A phenylalanine on an exposed strand lies at the heart of this site on CheY, a chemotaxis protein from Listeria monocytogenes serovar 1/2a.

Target sequence: MLKLLIVDDAMFMRTMIKNIVKDSDFEVVAEAENGLEAVKKYDEVKPDIVTLDITMPEMDGLEALAQIMAKDPSAKVIMCSAMGQQGMVVDAIKKGAKDFIVKPFQADRVLEALEKAAK

Starting 84-residue minibinder: QNKRELKRLAKKYAKELKEKLQKDEDFSDLKDVKIDAEPIAEGLYEFEIEIYRKNNPGGHPFTVYGQFKIIDQFKEFMEEILAQ

Structure prediction before any mutation:
């Protein structure tokens, strides 16, 4: 089982990802509601992969990505964004994200992105 | 038809995004940008952007995937990326 950390300030979105991965090779080992919590949970849990929403209160997803990558350059992070909030795609690439998914989530595409990034 | 327009737009945006990234020193290892946009059901379309770099860990391009209901949503999505 590959360890997944889900980061999104919306409980509904975290639940959708949990349902998508339910019967997969990925096990949700932690959840975070903001960027600061994400960085903390990353260190505590040492996940194999992270799904990370860009727009969150306090510390946004790009800042969390940067901090995670600074501590662990091998981190595998997939960014997520709502349609209309994708103005940070180029920055996500520069900061080392593996992929970018625009909401609403499609189960097969989320699983494909997770599988690609975990390799 | 919308399919032909989407194909034309995807090629246009792939060229524009490639040119934008080529000017960015952080993308000095850029190889190619590919964009596909296709209908998947009545009133629903998908797009995929692939950014190929010399140093793609795992041998995979960076991928942006999303869906849209009208072509203007795809245009706005791409224009926002290009405006960065």
């Amino acid at each position: 089982m590959l360890k997944l950390l889900i980061v999104d300030d919306a409980m509904f979105m975290r639940t959708m990802i949990k349902n998508i991965v339910k019967d997969s090779d990925f096990e949700v080992v932690a959840e975070a509601e903001n960027g600061l919590e994400a960085v903390k949970k990353y260190d505590e849990v040492k996940p194999d992969i992270v799904t990370l929403d860009i727009t969150m209160p306090e510390m946004d997803g790009l800042e969390a990505l940067a901090q995670i990558m600074a501590k662990d350059p091998s981190a595998k992070v997939i960014m997520c964004s709502a349609m209309g909030q994708q103005g940070m795609v180029v920055d996500a690439i520069k900061k080392g994200a593996k992929d970018f998914i625009v909401k609403p989530f499609q189960a097969d595409r989320v699983l494909e992105a997770l599988e690609k990034a975990a390799k | 038809q919308n399919k032909r327009e989407l194909k034309r737009l995807a090629k246009k945006y792939a060229k524009e995004l490639k040119e934008k990234l080529q000017k960015d020193e952080d993308f000095s290892d850029l190889k190619d940008v590919k964009i596909d946009a296709e209908p998947i059901a009545e009133g629903l379309y998908e797009f995929e952007i692939e950014i190929y770099r010399k140093n793609n860990p795992g041998g995979h391009p960076f991928t942006v995937y999303g869906q849209f209901k009208i072509i203007d949503q795809f245009k706005e999505f791409m224009e926002e990326i290009l405006a960065q």

All structures and effects on binding were computed rather than measured, reflecting how a prediction model judged the interface.

In the starting design, the first lead, the binder's third strand paired with CheY Phe100 and Val102, while binder Phe27 and Ile81 lay against the neighbouring CheY helix.

## Trial 1: E48I+H60I

Binder Glu48 formed a salt bridge with CheY Arg109, and binder His60 rested against CheY Lys116. With both replaced, predicted affinity was essentially unchanged, and the pair was dropped. Each isoleucine touched its predecessor's partner, so nonpolar contact may have offset the lost charge pairing.

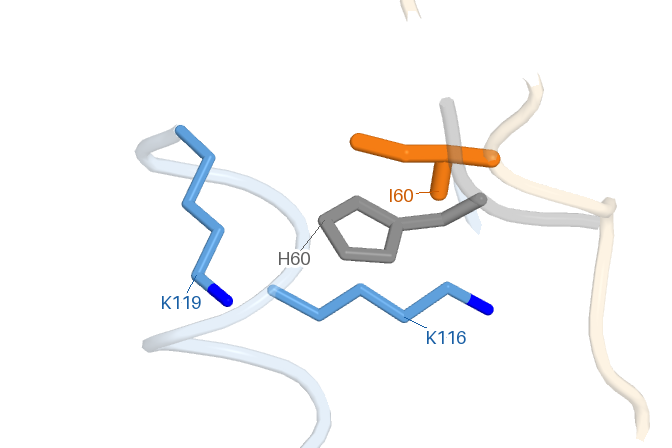
H60I beside CheY Lys116 and Lys119, with the old side chain gray, the new one orange and target residues blue. Only one of the repeated predictions is pictured each time, with dashes for its possible hydrogen bonds; the text follows the consensus of the predictions, so the two can differ.

## Trial 2: E76N

Glu76, in the binder's second helix, only grazed CheY Gln86. The mutant was predicted to bind about as tightly as the current lead and was not kept. Asparagine remained equally peripheral, which probably explains the indifference.

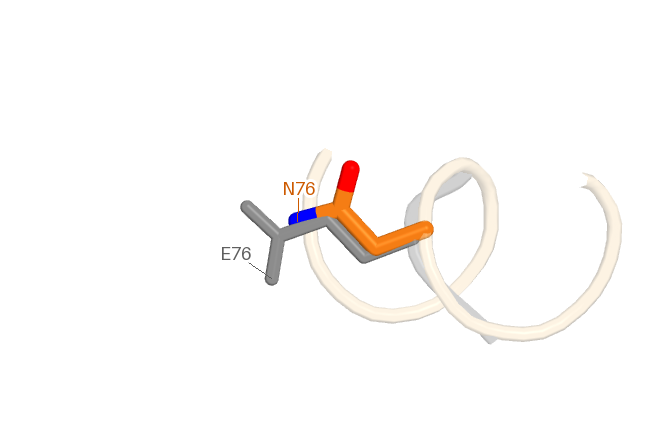
E76N, with no CheY residue near enough to draw.

## Trial 3: F27Q+Y65E

Binder loop residue Phe27 covered CheY Val90, Ile93 and Lys94, while binder Tyr65 paired with the target strand and leaned on CheY Arg109. Predicted affinity decreased sharply, and the pair was rejected. The binder could no longer be placed reliably. Losing aromatic packing at either position could have been responsible.

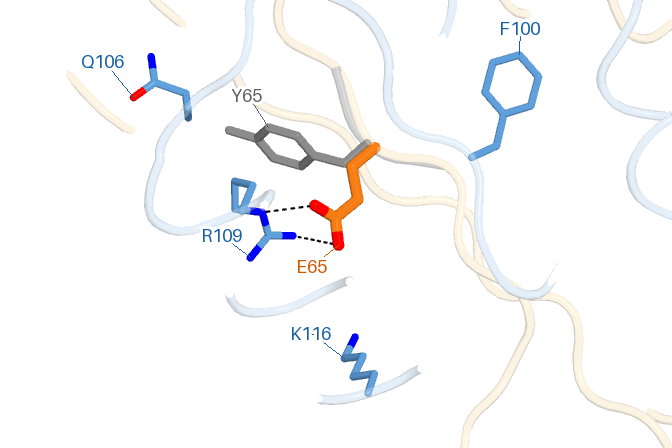
Y65E with CheY Phe100, Gln106, Arg109 and Lys116.

## Trial 4: H60I+Q67M

Binder His60 touched CheY Lys116 from a loop, and Gln67, on the pairing strand, hydrogen-bonded to CheY Gln106. Predicted affinity increased slightly, making this the current lead. Binder Ile60 kept the lysine contact, Met67 lay against CheY Pro104 and Gln106, and binder Tyr65 now hydrogen-bonded to that glutamine. Broader nonpolar contact may have helped, though neither mutation was tested alone.

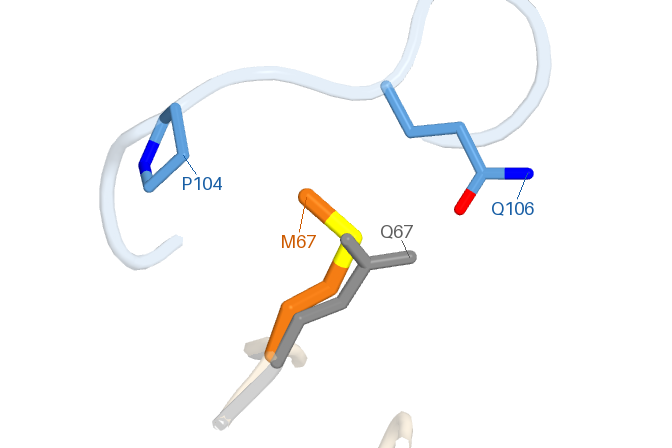
Q67M with CheY Pro104 and Gln106.

## Trial 5: E80V

Glu80, in the binder's second helix, sat against CheY Gln86. Valine left predicted affinity about level and was not adopted. It touched the same glutamine, suggesting that this contact needed no charge.

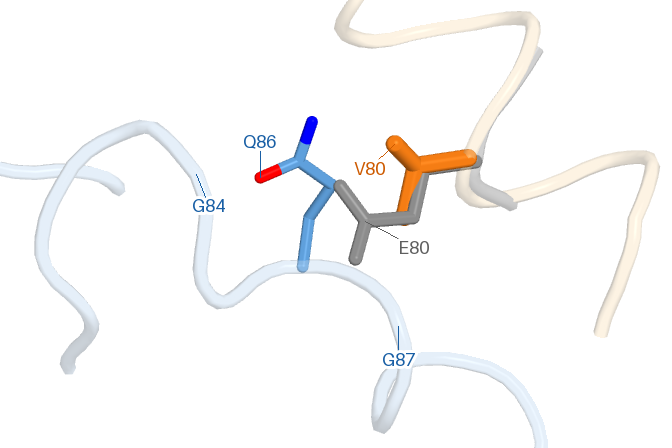
E80V with CheY Gly84, Gln86 and Gly87.

## Trial 6: N55K+G66A+F68L+E76N

Binder Asn55 had no lasting target contact, while Gly66, Phe68 and Glu76 merely brushed CheY Val102, Met83 and Gln86, respectively. The variant was predicted to bind more weakly and was discarded. On the binder's pairing strand, Ala66 and Leu68 now packed against their partners, but Tyr65 lost its hydrogen bond to CheY Gln106. The contacts singled out no cause.

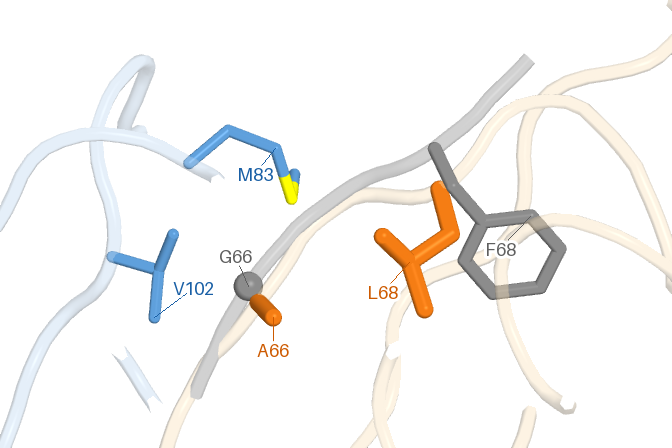
G66A+F68L with CheY Met83 and Val102.

## Trial 7: K54E+G66A+D72K+E80V

Binder Lys54 and Asp72 lacked steady target partners, Gly66 skimmed CheY Val102, and binder Glu80 met CheY Gln86. A slight increase in predicted affinity carried all four mutations into the current lead. The alanine settled against CheY Val102, the valine retained the glutamine contact, and binder Met67 reached CheY Phe105; the reversed charges stayed unengaged. Alanine suits a strand better than glycine and may have filled a small gap, but its contribution was not isolated.

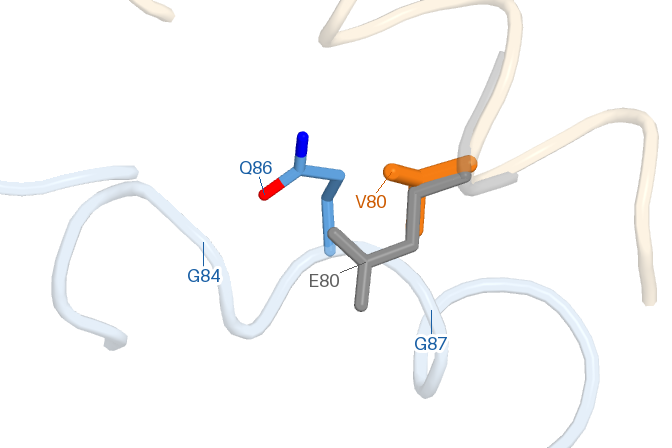
E80V near CheY Gly84, Gln86 and Gly87.

## Trial 8: F68L

In the current lead, Phe68 made no persistent contact with CheY. Predicted affinity decreased with leucine, so phenylalanine stayed. The leucine reached CheY Met83, while binder Ile81 lost CheY Val89. The ring may have supported the binder's own fold, which would also fit trial 6.

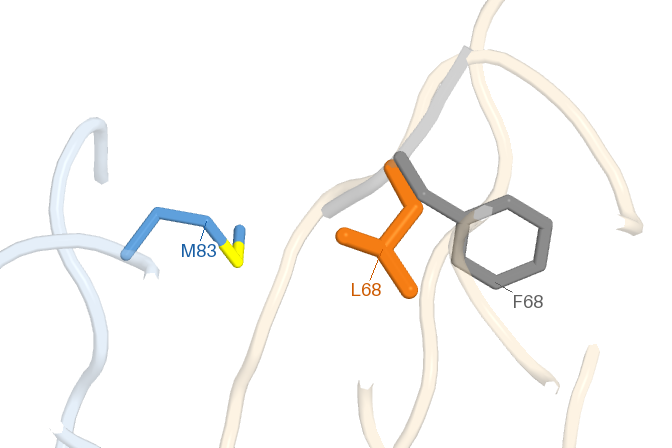
F68L with CheY Met83.

## Trial 9: E48I+E50K

On the binder's second strand, Glu48 paired with CheY Arg109, whereas Glu50 had no regular target partner. This variant was predicted to bind far more weakly and was rejected. No dependable binding arrangement emerged. Because E48I had been tolerated in trial 1, suspicion fell on E50K or the combination, which made the strand more positive opposite a basic surface.

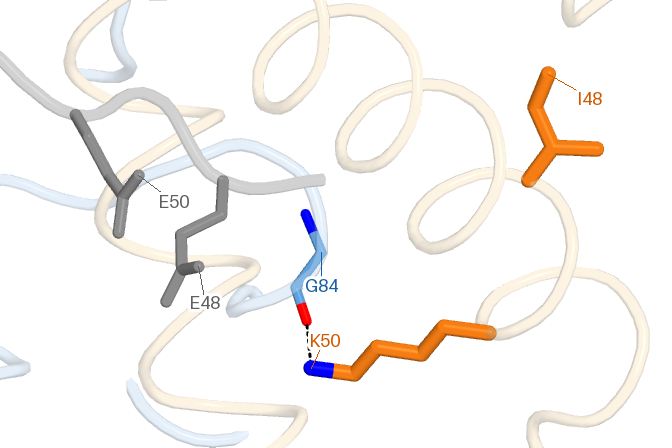
E48I+E50K with CheY Gly84, the old binder superimposed on the new pose.

## Trial 10: I60L

Binder Ile60 lay against CheY Lys116 and Lys119. Leucine made no appreciable difference to predicted affinity and was not retained. It touched both lysines too, so side-chain branching seemed unimportant in this loop.

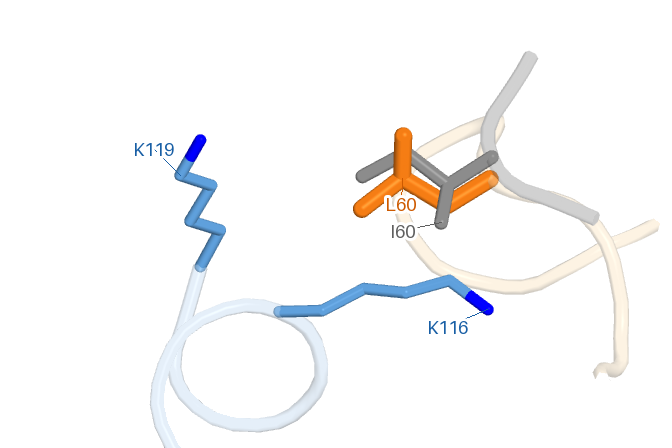
I60L with CheY Lys116 and Lys119.

## Trial 11: D24Q

Binder loop residue Asp24 formed a salt bridge with CheY Lys94. Predicted affinity held roughly steady, and the current lead stood. Glutamine hydrogen-bonded to the lysine, and binder Asp26 kept its own salt bridge there, probably cushioning the change.

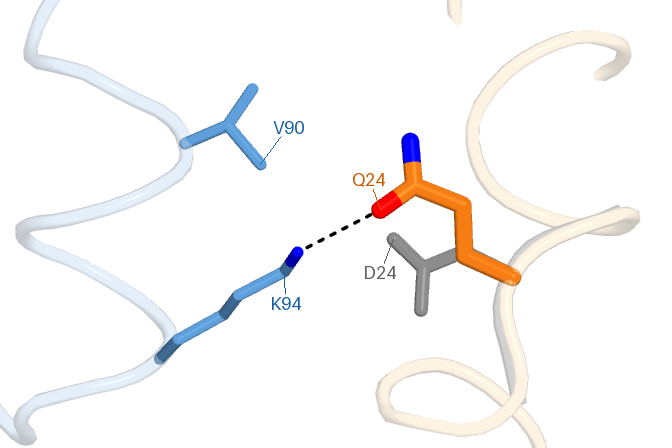
D24Q with CheY Val90 and Lys94.

## Trial 12: F62Q

Phe62, on the binder's pairing strand, spread across CheY Ile93 and Ala97 through Phe100. The mutant was predicted to bind more tightly and became the current lead. Glutamine hydrogen-bonded to the backbone of CheY Ile93 and Ala97. Binder Thr63 gained a backbone pairing with CheY Lys98, and binder Ile51 reached CheY Ile93. The amide probably satisfied backbone groups exposed at the end of the target helix, which a phenyl ring could only cover.

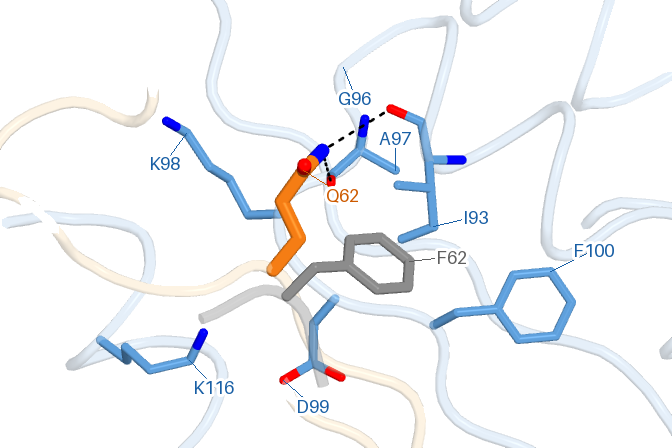
F62Q with CheY Ile93, Gly96 through Phe100, and Lys116.

## Trial 13: Q62F+A66G

Binder Gln62 bonded to the CheY backbone, and binder Ala66 touched CheY Val102. Reverting both decreased predicted affinity, so neither reversion was kept. Phenylalanine regained its broad footprint, but the glutamine's hydrogen bonds and the extra strand pairing vanished, and glycine scarcely reached the valine. This agreed with trial 12, although glycine's share remained unknown.

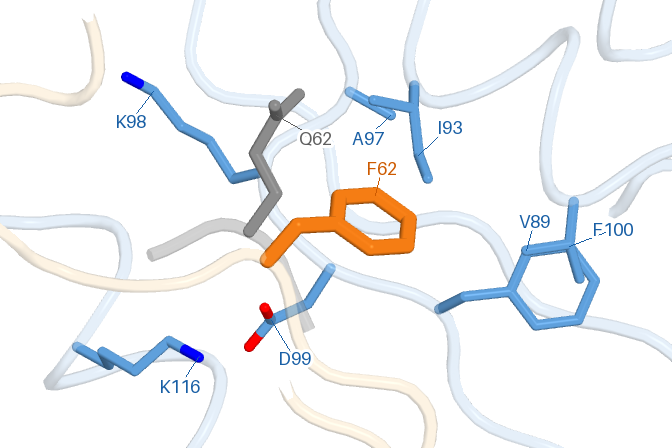
Q62F with CheY residues including Ile93, Ala97, Lys98 and Phe100.

## Trial 14: D24Y+Q62D+T63L+Y65D

Binder Asp24 paired with CheY Lys94, and binder Gln62 engaged the helix end. Binder Thr63 and Tyr65 joined the target strand, with the threonine also bonding to CheY Asp99 and Lys116 and the tyrosine touching CheY Arg109. A large decrease in predicted affinity ruled the set out. The modelled complex was too uncertain to interpret. Altering three pairing-strand side chains plausibly disrupted docking; trial 3 had likewise put an acid at binder position 65.

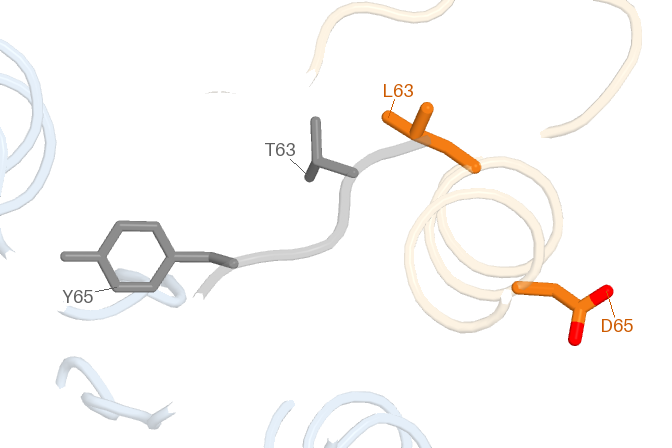
T63L+Y65D, with the old binder superimposed on the new pose and no CheY residue close enough to draw.

## Trial 15: E16L+Q62F+M67I+I70T

Binder Glu16 and Ile70 had no stable target contacts, Gln62 bonded to CheY Ile93 and Ala97, and binder Met67 spanned CheY Pro104 through Gln106. The variant was predicted to bind more weakly and was set aside. Phenylalanine again cost the hydrogen bonds and extra pairing, binder Ile67 missed CheY Pro104, and the other two positions stayed uninvolved. Given trial 12, Q62F probably contributed.

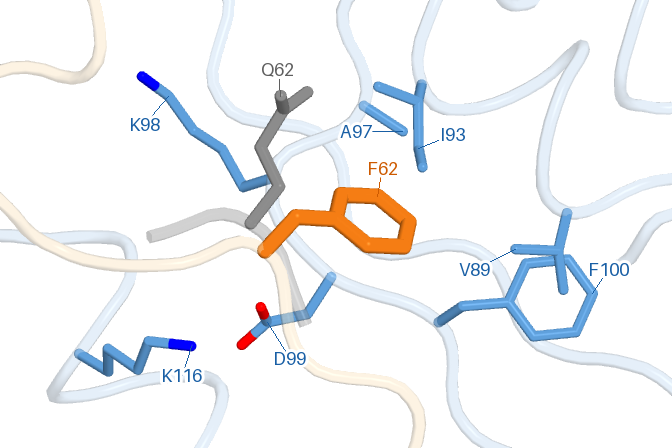
Q62F among CheY residues including Val89, Ile93, Ala97 and Phe100.

## Trial 16: D26Q+F27M+A66W+F77H

Binder Asp26 paired with CheY Lys94, and binder Phe27 covered the target helix. Binder Ala66 and Phe77 shared CheY Val102, with the ring also touching CheY Met83 and Gln86. Predicted affinity decreased greatly, and the current lead was retained. The glutamine lost the salt bridge, methionine missed CheY Val90, and histidine hydrogen-bonded to CheY Gln86 but gave up both nonpolar partners. Tryptophan reached CheY Gln86, Val89, Phe100 and Val102, perhaps crowding the interface. Any of these changes could have contributed.

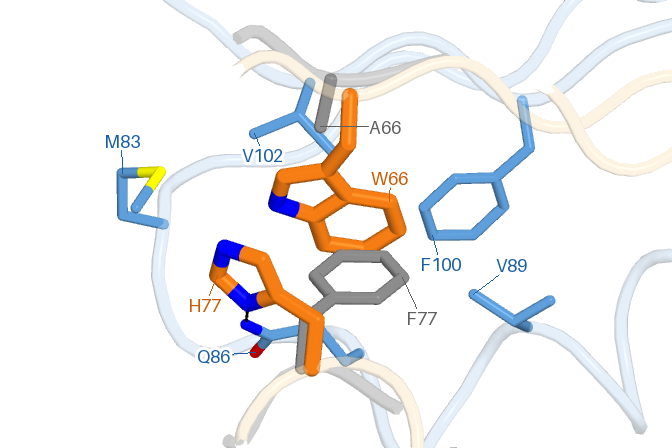
A66W+F77H with CheY Met83, Gln86, Val89, Phe100 and Val102.

## What the predictions favor

The best design came from trial 12 and carried K54E+H60I+F62Q+G66A+Q67M+D72K+E80V. It was predicted to bind far more tightly than the start, with a confidently modelled interface.

Final sequence: QNKRELKRLAKKYAKELKEKLQKDEDFSDLKDVKIDAEPIAEGLYEFEIEIYRENNPGGIPQTVYAMFKIIKQFKEFMEVILAQ

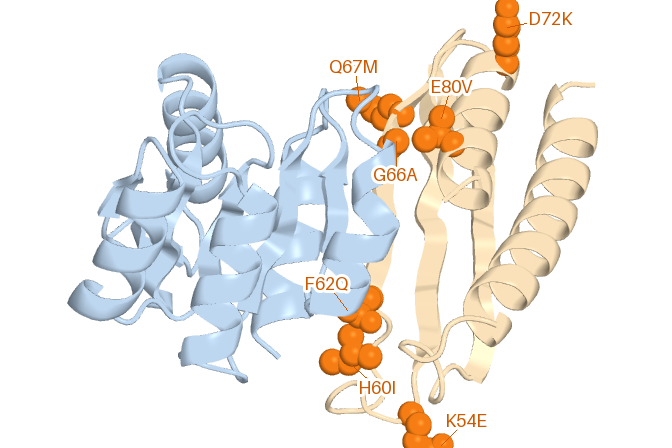
The final complex, with CheY pale blue, the binder pale orange and side chains that differ from the start as orange spheres.

The predictions favor a binder strand that pairs through Thr63 and Tyr65 with CheY Lys98, Phe100 and Val102. The clearest side-chain preference is for glutamine over phenylalanine at binder position 62, where it can hydrogen-bond to the target backbone. Nonpolar contacts from binder Phe27, Phe77 and Ile81, a small Ala66 and a flexible Met67 complete the core, although none was tested alone. Around it, binder Asp24 and Asp26 complement CheY Lys94, and binder Glu48 meets CheY Arg109.

Binder positions 24, 60, 76 and 80 appear tolerant. The predictions disfavor leucine in place of binder Phe68, despite its added target contact. Less certainly, because the mutations came in groups, they also argue against an acid at binder position 65, lysine at 50, a bulky residue at 66, and loss of phenylalanine at 27 or 77.